# A nanobody against the FAD-binding domain of NADH-cytochrome b5 reductase 1

Target, the FR-type FAD-binding domain of the Lodderomyces elongisporus enzyme: DKFQKFPLISKTQVSHNSAIYRFGLPNPTDTLNLPIGQHISIGTIIDGKEVVRSYTPISLGDQQGHFDLLIKTYENGNISRHVAEKQVGDFVEIRGPKGFFTYT

Starting binder, a 124-residue nanobody: QVQLVESGGGLVQAGGSLRLSCAASRRITYRDIIAWFRQAPGKEREFVAKIIIRGDTATYGDSVKGRFTISRDKGKNTVYLQMDSLKPEDTAVYYCAAKDLFDRRLGEGGYKYWGQGTQVTVSS

In silico complex, binder last:
Amino acid sequence: DKFQKFPLISKTQVSHNSAIYRFGLPNPTDTLNLPIGQHISIGTIIDGKEVVRSYTPISLGDQQGHFDLLIKTYENGNISRHVAEKQVGDFVEIRGPKGFFTYT
Amino acid sequence: QVQLVESGGGLVQAGGSLRLSCAASRRITYRDIIAWFRQAPGKEREFVAKIIIRGDTATYGDSVKGRFTISRDKGKNTVYLQMDSLKPEDTAVYYCAAKDLFDRRLGEGGYKYWGQGTQVTVSS
Repeated sequence: DKFQKFPLISKTQVSHNSAIYRFGLPNPTDTLNLPIGQHISIGTIIDGKEVVRSYTPISLGDQQGHFDLLIKTYENGNISRHVAEKQVGDFVEIRGPKGFFTYT
Repeated sequence: QVQLVESGGGLVQAGGSLRLSCAASRRITYRDIIAWFRQAPGKEREFVAKIIIRGDTATYGDSVKGRFTISRDKGKNTVYLQMDSLKPEDTAVYYCAAKDLFDRRLGEGGYKYWGQGTQVTVSS
């Protein structure tokens, strides 16, 4: 599926190198259509090449208005550093299985 | 669409304080990001502070951290910038800007709506 942009709406540090990143959905009642056991992927371009890493949201499947990722940041981790450098209000490019979310 | 009007600028001595206001023409909602920028003569426009209404989360530029505070009054369509410990280097025209948190067409740091600006002058 195609990458879509989701805004980072909060970041909660849970250890020296791990944080919960909360991403907003446009309507307060929106949910992801992501079955249990499925994952989503964060992607970006580094040195002209697409880099992608998959994550399973830690939020419950019926969570409305947002979804959460727990990400450990590694010194040499391309995606984890990319996300750690984002400010609240910035977009992160995320994809999942076909139909996991459709912007209206 | 939204119109933004800044007020509260003026002349103040170094070390002093000012409170800027940004009045919006409609209710500020959870989809809004409201920001302050400033531009001194001959310089590029500089990010000062932003507030993401969803969660009331504030972010500050490095040059103003610890001295400026952005806030909002939930009963009003107004965002404030409290500026303490002012320095001559803070002299600029200050602009309020707004965007929709979910406007995926804007680049990072891009804002759709801008006020006309208010002058802040800090004398030594």

The site combined target strands bearing Lys5, Pro7, Ile9 and Phe91 with loops that included Leu25 to Pro28, Gly65 and Lys86 to Val88. The binder's CDR1 met the Pro26 loop, CDR2 reached Ile9 and Val88, and CDR3 lay against Pro7, Pro26 and Phe91. Residues are numbered sequentially along each chain, not by an antibody scheme. Every structure and change in binding here was a computer prediction of the interface, not a measurement.

## CDR2 at target Ile9 and Val88

The first candidate combined p.Ile52Leu with p.Arg54Ile, and the pair was expected to help. Binder Ile52 had touched only target Val88, whereas leucine also reached Ile9 and Gly89. Ile54 kept the arginine's contact with target Ile9 but gave up its hydrogen bonds to the Leu25 and Gly65 backbone. Broader nonpolar packing may have outweighed that loss. Both edits were carried forward.

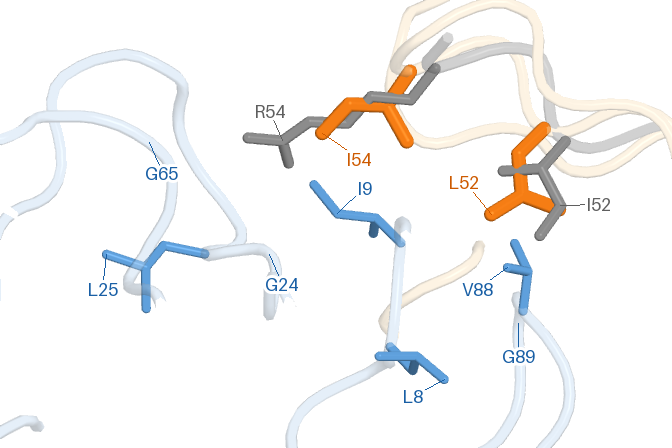
Edits p.Ile52Leu and p.Arg54Ile near target Ile9, Val88 and Gly89, with old side chains gray, new ones orange and target residues blue. These views use one predicted model apiece and draw its polar contacts as dashes; the text counts only contacts that most of the models share.

## CDR3 at target Pro7 and Phe91

Together, p.Phe102Tyr and p.Arg104Leu were expected to hurt, relative to the best design so far. Tyr102 kept phenylalanine's packing on target Pro7 and Gly24 to Pro26. It added a hydrogen bond to the Leu25 backbone, while binder Tyr30 lost its own bond there. The shorter Leu104 retained target Phe91 and Tyr103 but no longer reached Lys5. Either edit could have been responsible.

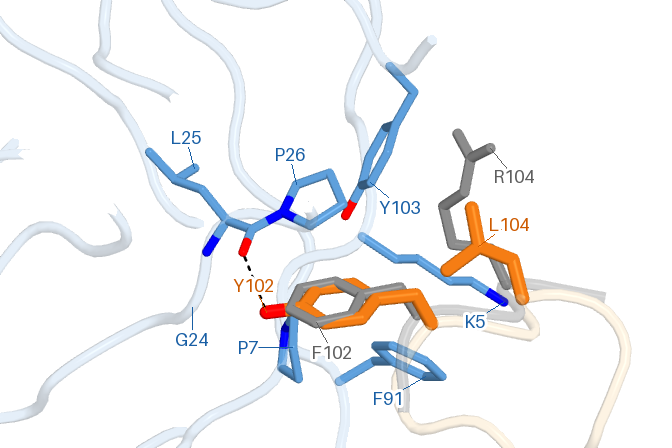
Edits p.Phe102Tyr and p.Arg104Leu with target Lys5, Pro7, Leu25 and Phe91.

A candidate with p.Asp103Thr and p.Arg104Ile was expected to hurt badly. Binder Asp103 had only grazed target Phe91, and threonine made no lasting contact. Ile104 lost target Tyr103, and binder Glu108 lost its salt bridge to Lys86 and its packing on Asp90. That spread suggested a wider disturbance of CDR3.

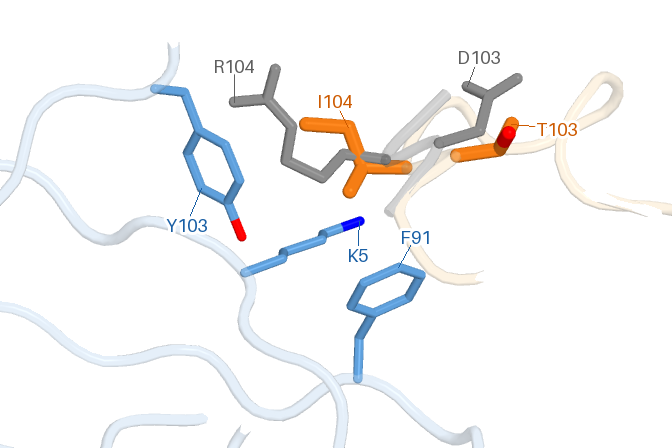
Edits p.Asp103Thr and p.Arg104Ile beside target Lys5, Phe91 and Tyr103.

Pairing p.Phe102Pro with p.Glu108Asp was also expected to hurt greatly. The candidate could not be placed reliably, so its contacts were unknown. Proline removed the ring that had covered target Pro7 and Pro26 and restricted the backbone, while aspartate shortened the acid facing Lys86.

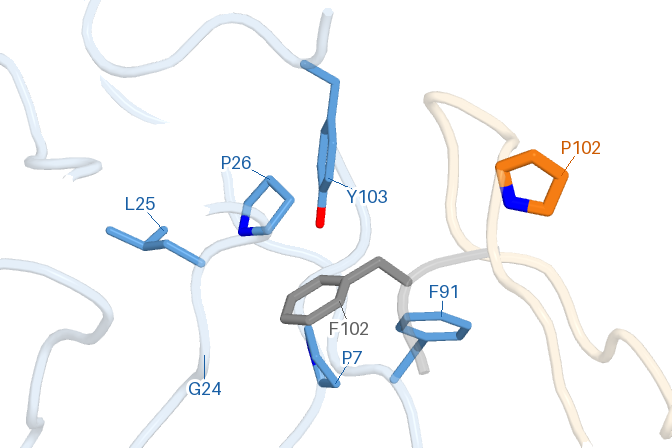
Edit p.Phe102Pro, overlaid on the earlier pose, near target Pro7 and Pro26.

## CDR1 at the Pro26 loop, and the neighboring patches

On its own, p.Arg31Leu was expected to hurt severely, and it left the binder's position uncertain. Binder Arg31 had hydrogen-bonded to the target Pro26 backbone, which a leucine side chain cannot do. One bond hardly explained so large an effect, and the arginine may also have supported the shape of CDR1.

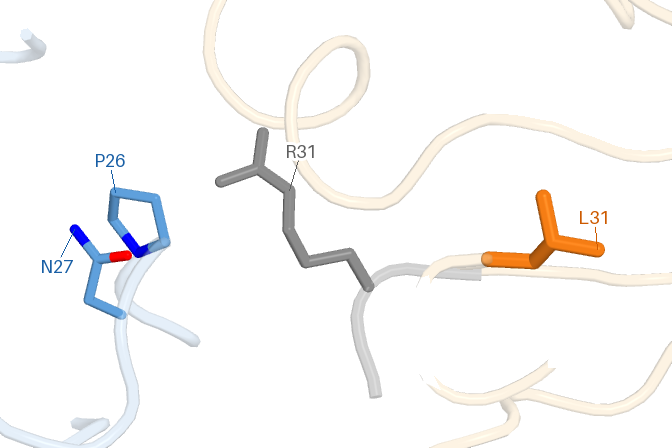
Edit p.Arg31Leu, overlaid on the earlier pose, beside target Pro26 and Asn27.

The next candidate, p.Leu52Ile with p.Leu101Met, was expected to hurt. Met101 kept leucine's contact with target Pro7 and added Ile9, but Ile52 fell back to Val88 alone, losing Ile9 and Gly89. Leucine branches farther from the backbone than isoleucine and may have fitted this patch better, though the methionine could also have carried a cost.

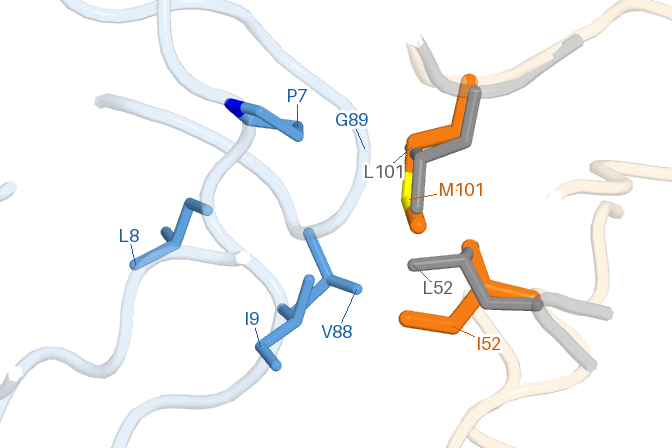
Edits p.Leu52Ile and p.Leu101Met with target Pro7, Ile9, Val88 and Gly89.

With p.Tyr30Trp and p.Leu52Phe, the changes were expected to hurt a great deal, and no dependable binding arrangement emerged. In the best design so far, binder Tyr30 hydrogen-bonded to the target backbone from Leu25 to Asn27 and packed on Asn27 and Pro28. Tryptophan removed its hydroxyl, and both edits added bulk, so crowding at either position was plausible.

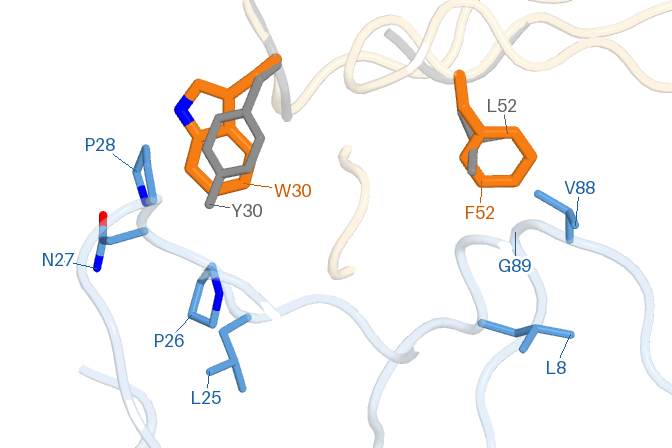
Edits p.Tyr30Trp and p.Leu52Phe, overlaid on the earlier pose, near target Pro26, Pro28 and Val88.

The single edit p.Tyr30Arg was expected to help. Arginine kept the hydrogen bonds to the target Leu25, Pro26 and Asn27 backbone and added one to Gly65. It still packed on Pro28, though no longer on Asn27, and binder Thr57 gained a bond to the target Ile9 backbone. Arginine's flat guanidinium group donates hydrogen bonds in several directions, which probably suited this cluster of backbone groups. The candidate became the best design so far.

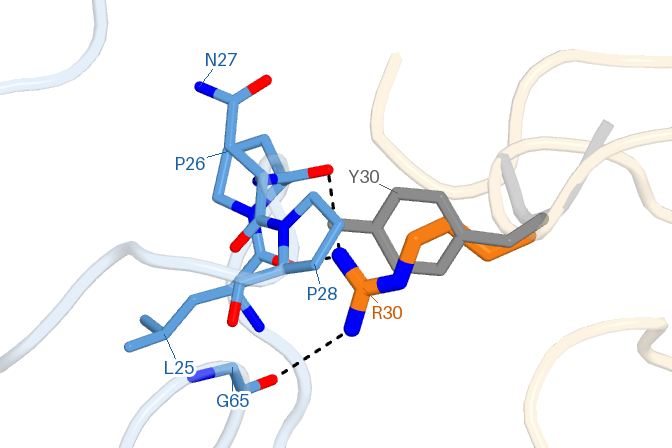
Edit p.Tyr30Arg among target Leu25 to Pro28 and Gly65.

Combining p.Ile33Leu and p.Phe102Val was expected to hurt substantially, and the complex could not be modelled with confidence. Binder Ile33 had scarcely met target Gly89, whereas Phe102 had covered a broad patch. Valine was probably too small to replace that ring, although an effect of Leu33 on the binder's fold remained possible.

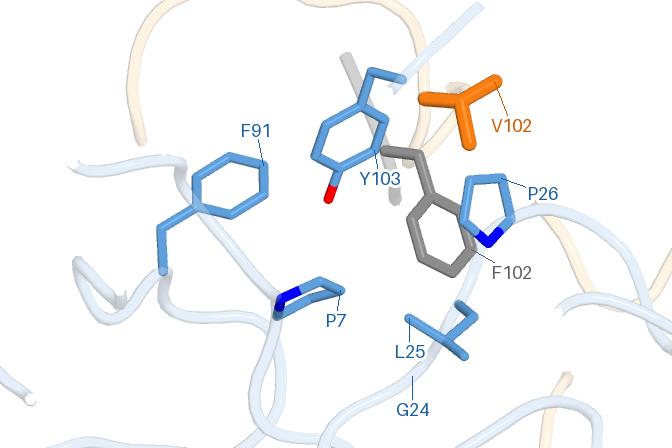
Edit p.Phe102Val, overlaid on the earlier pose, near target Pro7 and Gly24 to Pro26.

Edits p.Arg30Tyr and p.Arg104Pro were together expected to hurt. Tyr30 bonded to the target Leu25 and Gly65 backbone but only packed against Pro26 and Asn27, where arginine had formed hydrogen bonds. Pro104 lost target Tyr103, and binder Leu52 lost Gly89. The result agreed with the earlier preference for Arg30, without revealing the proline's share.

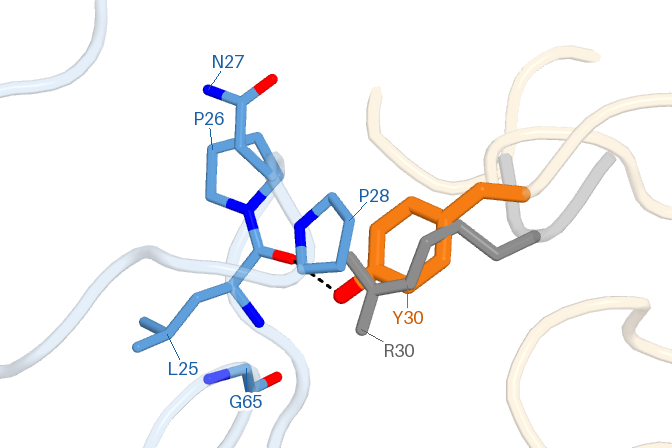
Edit p.Arg30Tyr beside target Leu25 to Pro28 and Gly65.

## The Ile9 and Gln87 edges, and the CDR3 contacts

A candidate carrying p.Gly55Ser and p.Thr59Tyr was expected to help. Binder Gly55 had made no stable contact, but serine packed on target Ile9 and hydrogen-bonded to its backbone. Thr59 had only brushed target Gln87 and Val88, while the longer tyrosine packed on Gln87 and hydrogen-bonded to it. Either new contact could have supplied the gain, and both edits were kept.

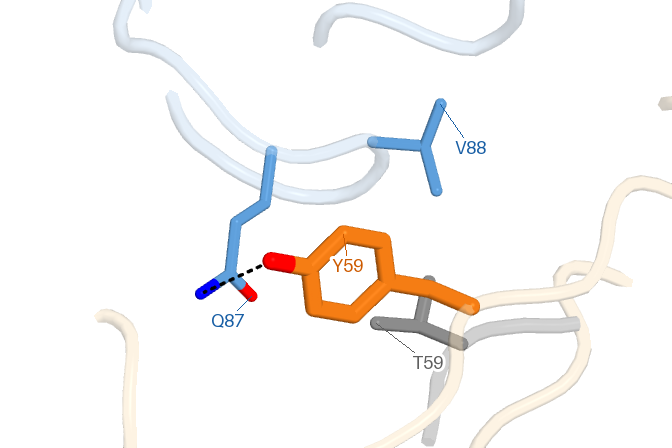
Edit p.Thr59Tyr next to target Gln87 and Val88.

The pair p.Tyr59Asp and p.Glu108Asp was expected to make little difference and was not adopted. Asp59 lost the hydrogen bond and most of the contact with target Gln87. Asp108 preserved glutamate's salt bridge to target Lys86 and its bond to the Phe91 backbone, and it stayed close to the like-charged Asp90. Barring compensation, the Gln87 contact seemed dispensable, and proline became the likelier cause when Asp108 accompanied Pro102.

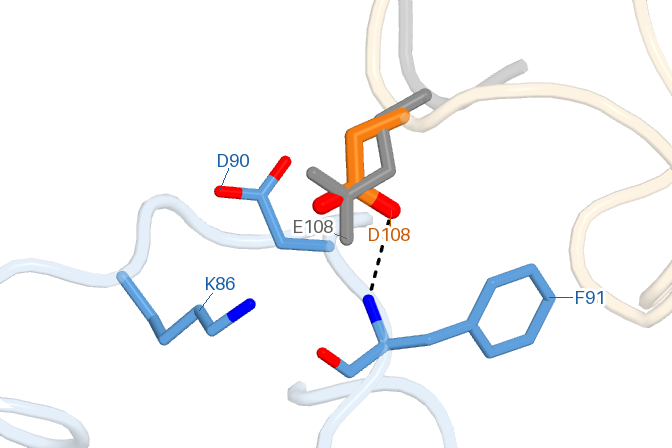
Edit p.Glu108Asp with target Lys86, Asp90 and Phe91.

Tried alone, p.Phe102Tyr was expected to hurt. Tyrosine gained a hydrogen bond to the target Leu25 backbone and a contact with Tyr103, but it stopped packing on Gly24 and Leu25. Binder Arg30 also lost its bond to target Asn27. Both Tyr102 candidates thus cost position 30 a hydrogen bond, suggesting that the hydroxyl interfered with CDR1's hold on the same loop.

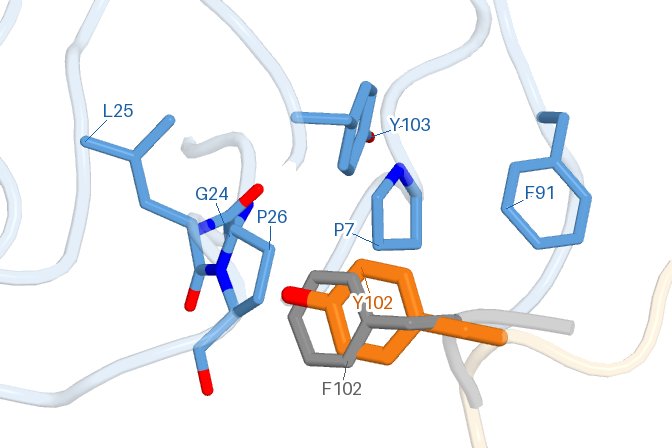
Edit p.Phe102Tyr among target Pro7, Gly24 to Pro26 and Tyr103.

Two lysines, p.Arg30Lys and p.Ser55Lys, were expected to hurt heavily, leaving no trustworthy pose. Lys30 kept arginine's charge but lacked the broad donor group suited to the target Pro26 loop. Lys55 put a long, charged chain where a small serine had met target Ile9. Their effects could not be separated.

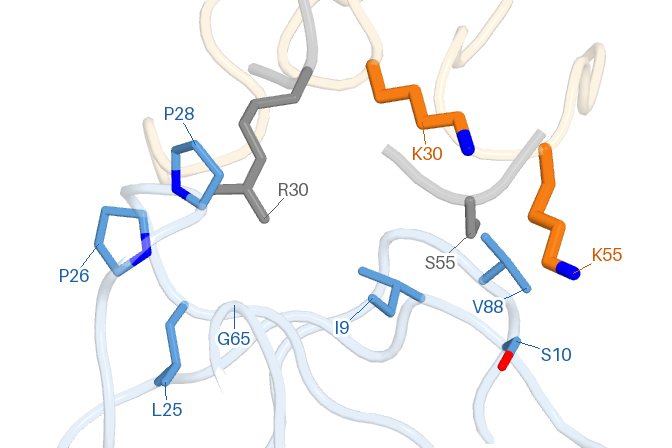
Edits p.Arg30Lys and p.Ser55Lys near target Ile9, Leu25, Pro26 and Gly65.

By itself, p.Leu101Gly was expected to hurt considerably, again without a reliable placement. Binder Leu101 had packed on target Pro7. Glycine removed that nonpolar side chain and may also have loosened the loop that presented Phe102.

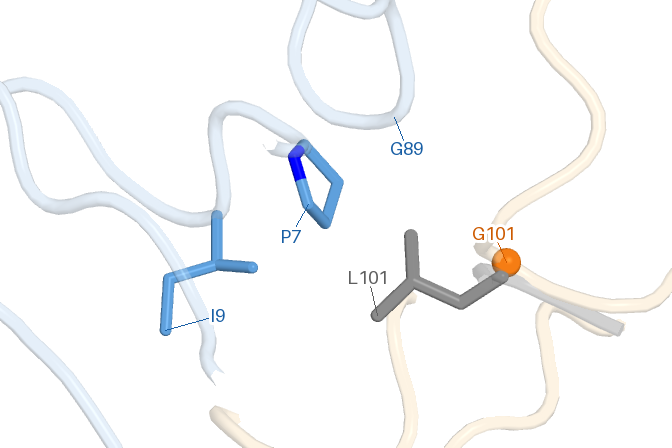
Edit p.Leu101Gly, overlaid on the earlier pose, near target Pro7 and Ile9.

For p.Tyr59His, binding was expected to stay about the same. Histidine, another polar ring, reproduced tyrosine's packing and hydrogen bond with target Gln87. Like the aspartate result, this pointed to a tolerant position. Tyr59 was retained.

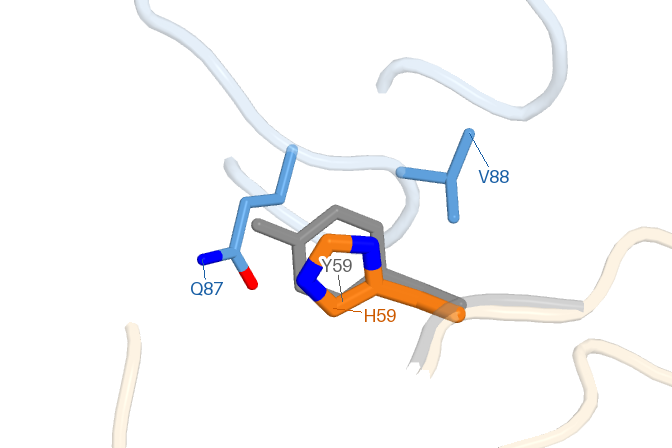
Edit p.Tyr59His beside target Gln87 and Val88.

## What the target wanted

The best design overall carried p.Tyr30Arg, p.Ile52Leu, p.Arg54Ile, p.Gly55Ser and p.Thr59Tyr. Its interface was confidently modelled, and it was expected to bind far better than the starting nanobody.

Final sequence: QVQLVESGGGLVQAGGSLRLSCAASRRITRRDIIAWFRQAPGKEREFVAKILIISDTAYYGDSVKGRFTISRDKGKNTVYLQMDSLKPEDTAVYYCAAKDLFDRRLGEGGYKYWGQGTQVTVSS

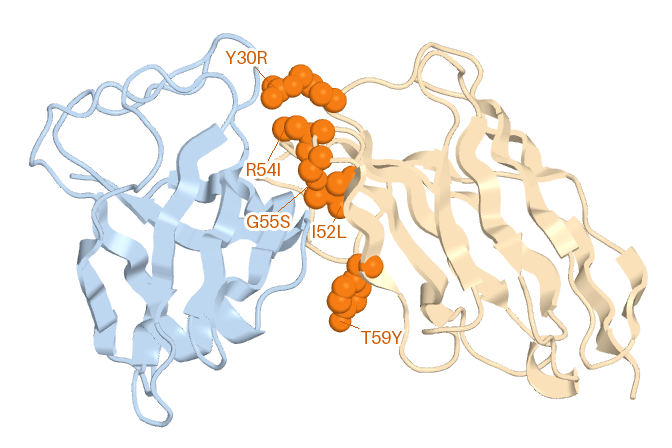
The final complex, with the target pale blue, the binder pale orange and side chains that differ from the start as orange spheres.

At the target's Pro26 loop and Gly65, the predictions favored a versatile hydrogen-bond donor, binder Arg30. They also favored keeping Arg31, although it was not among the final design's main contacts. Around target Pro7, they favored nonpolar cover from binder Leu101 and Phe102. At target Ile9 and Val88, the preferred set was aliphatic Leu52 and Ile54 with small, polar Ser55, though none was tested alone.

The modelled interface also used binder Lys50 and Thr57, never varied, for hydrogen bonds to the target backbone. Binder Arg104 spanned target Lys5, Phe91 and Tyr103, and every candidate replacing it fared worse, always alongside another edit. Either acid appeared to serve at binder position 108 opposite target Lys86, and position 59 accepted several polar residues.

The predictions argued most directly against leucine at binder position 31, glycine at 101 and tyrosine at 102, even though that tyrosine added a hydrogen bond. Paired edits also cautioned against small residues at 102, larger rings at 30 or 52, and lysine at 30 or 55.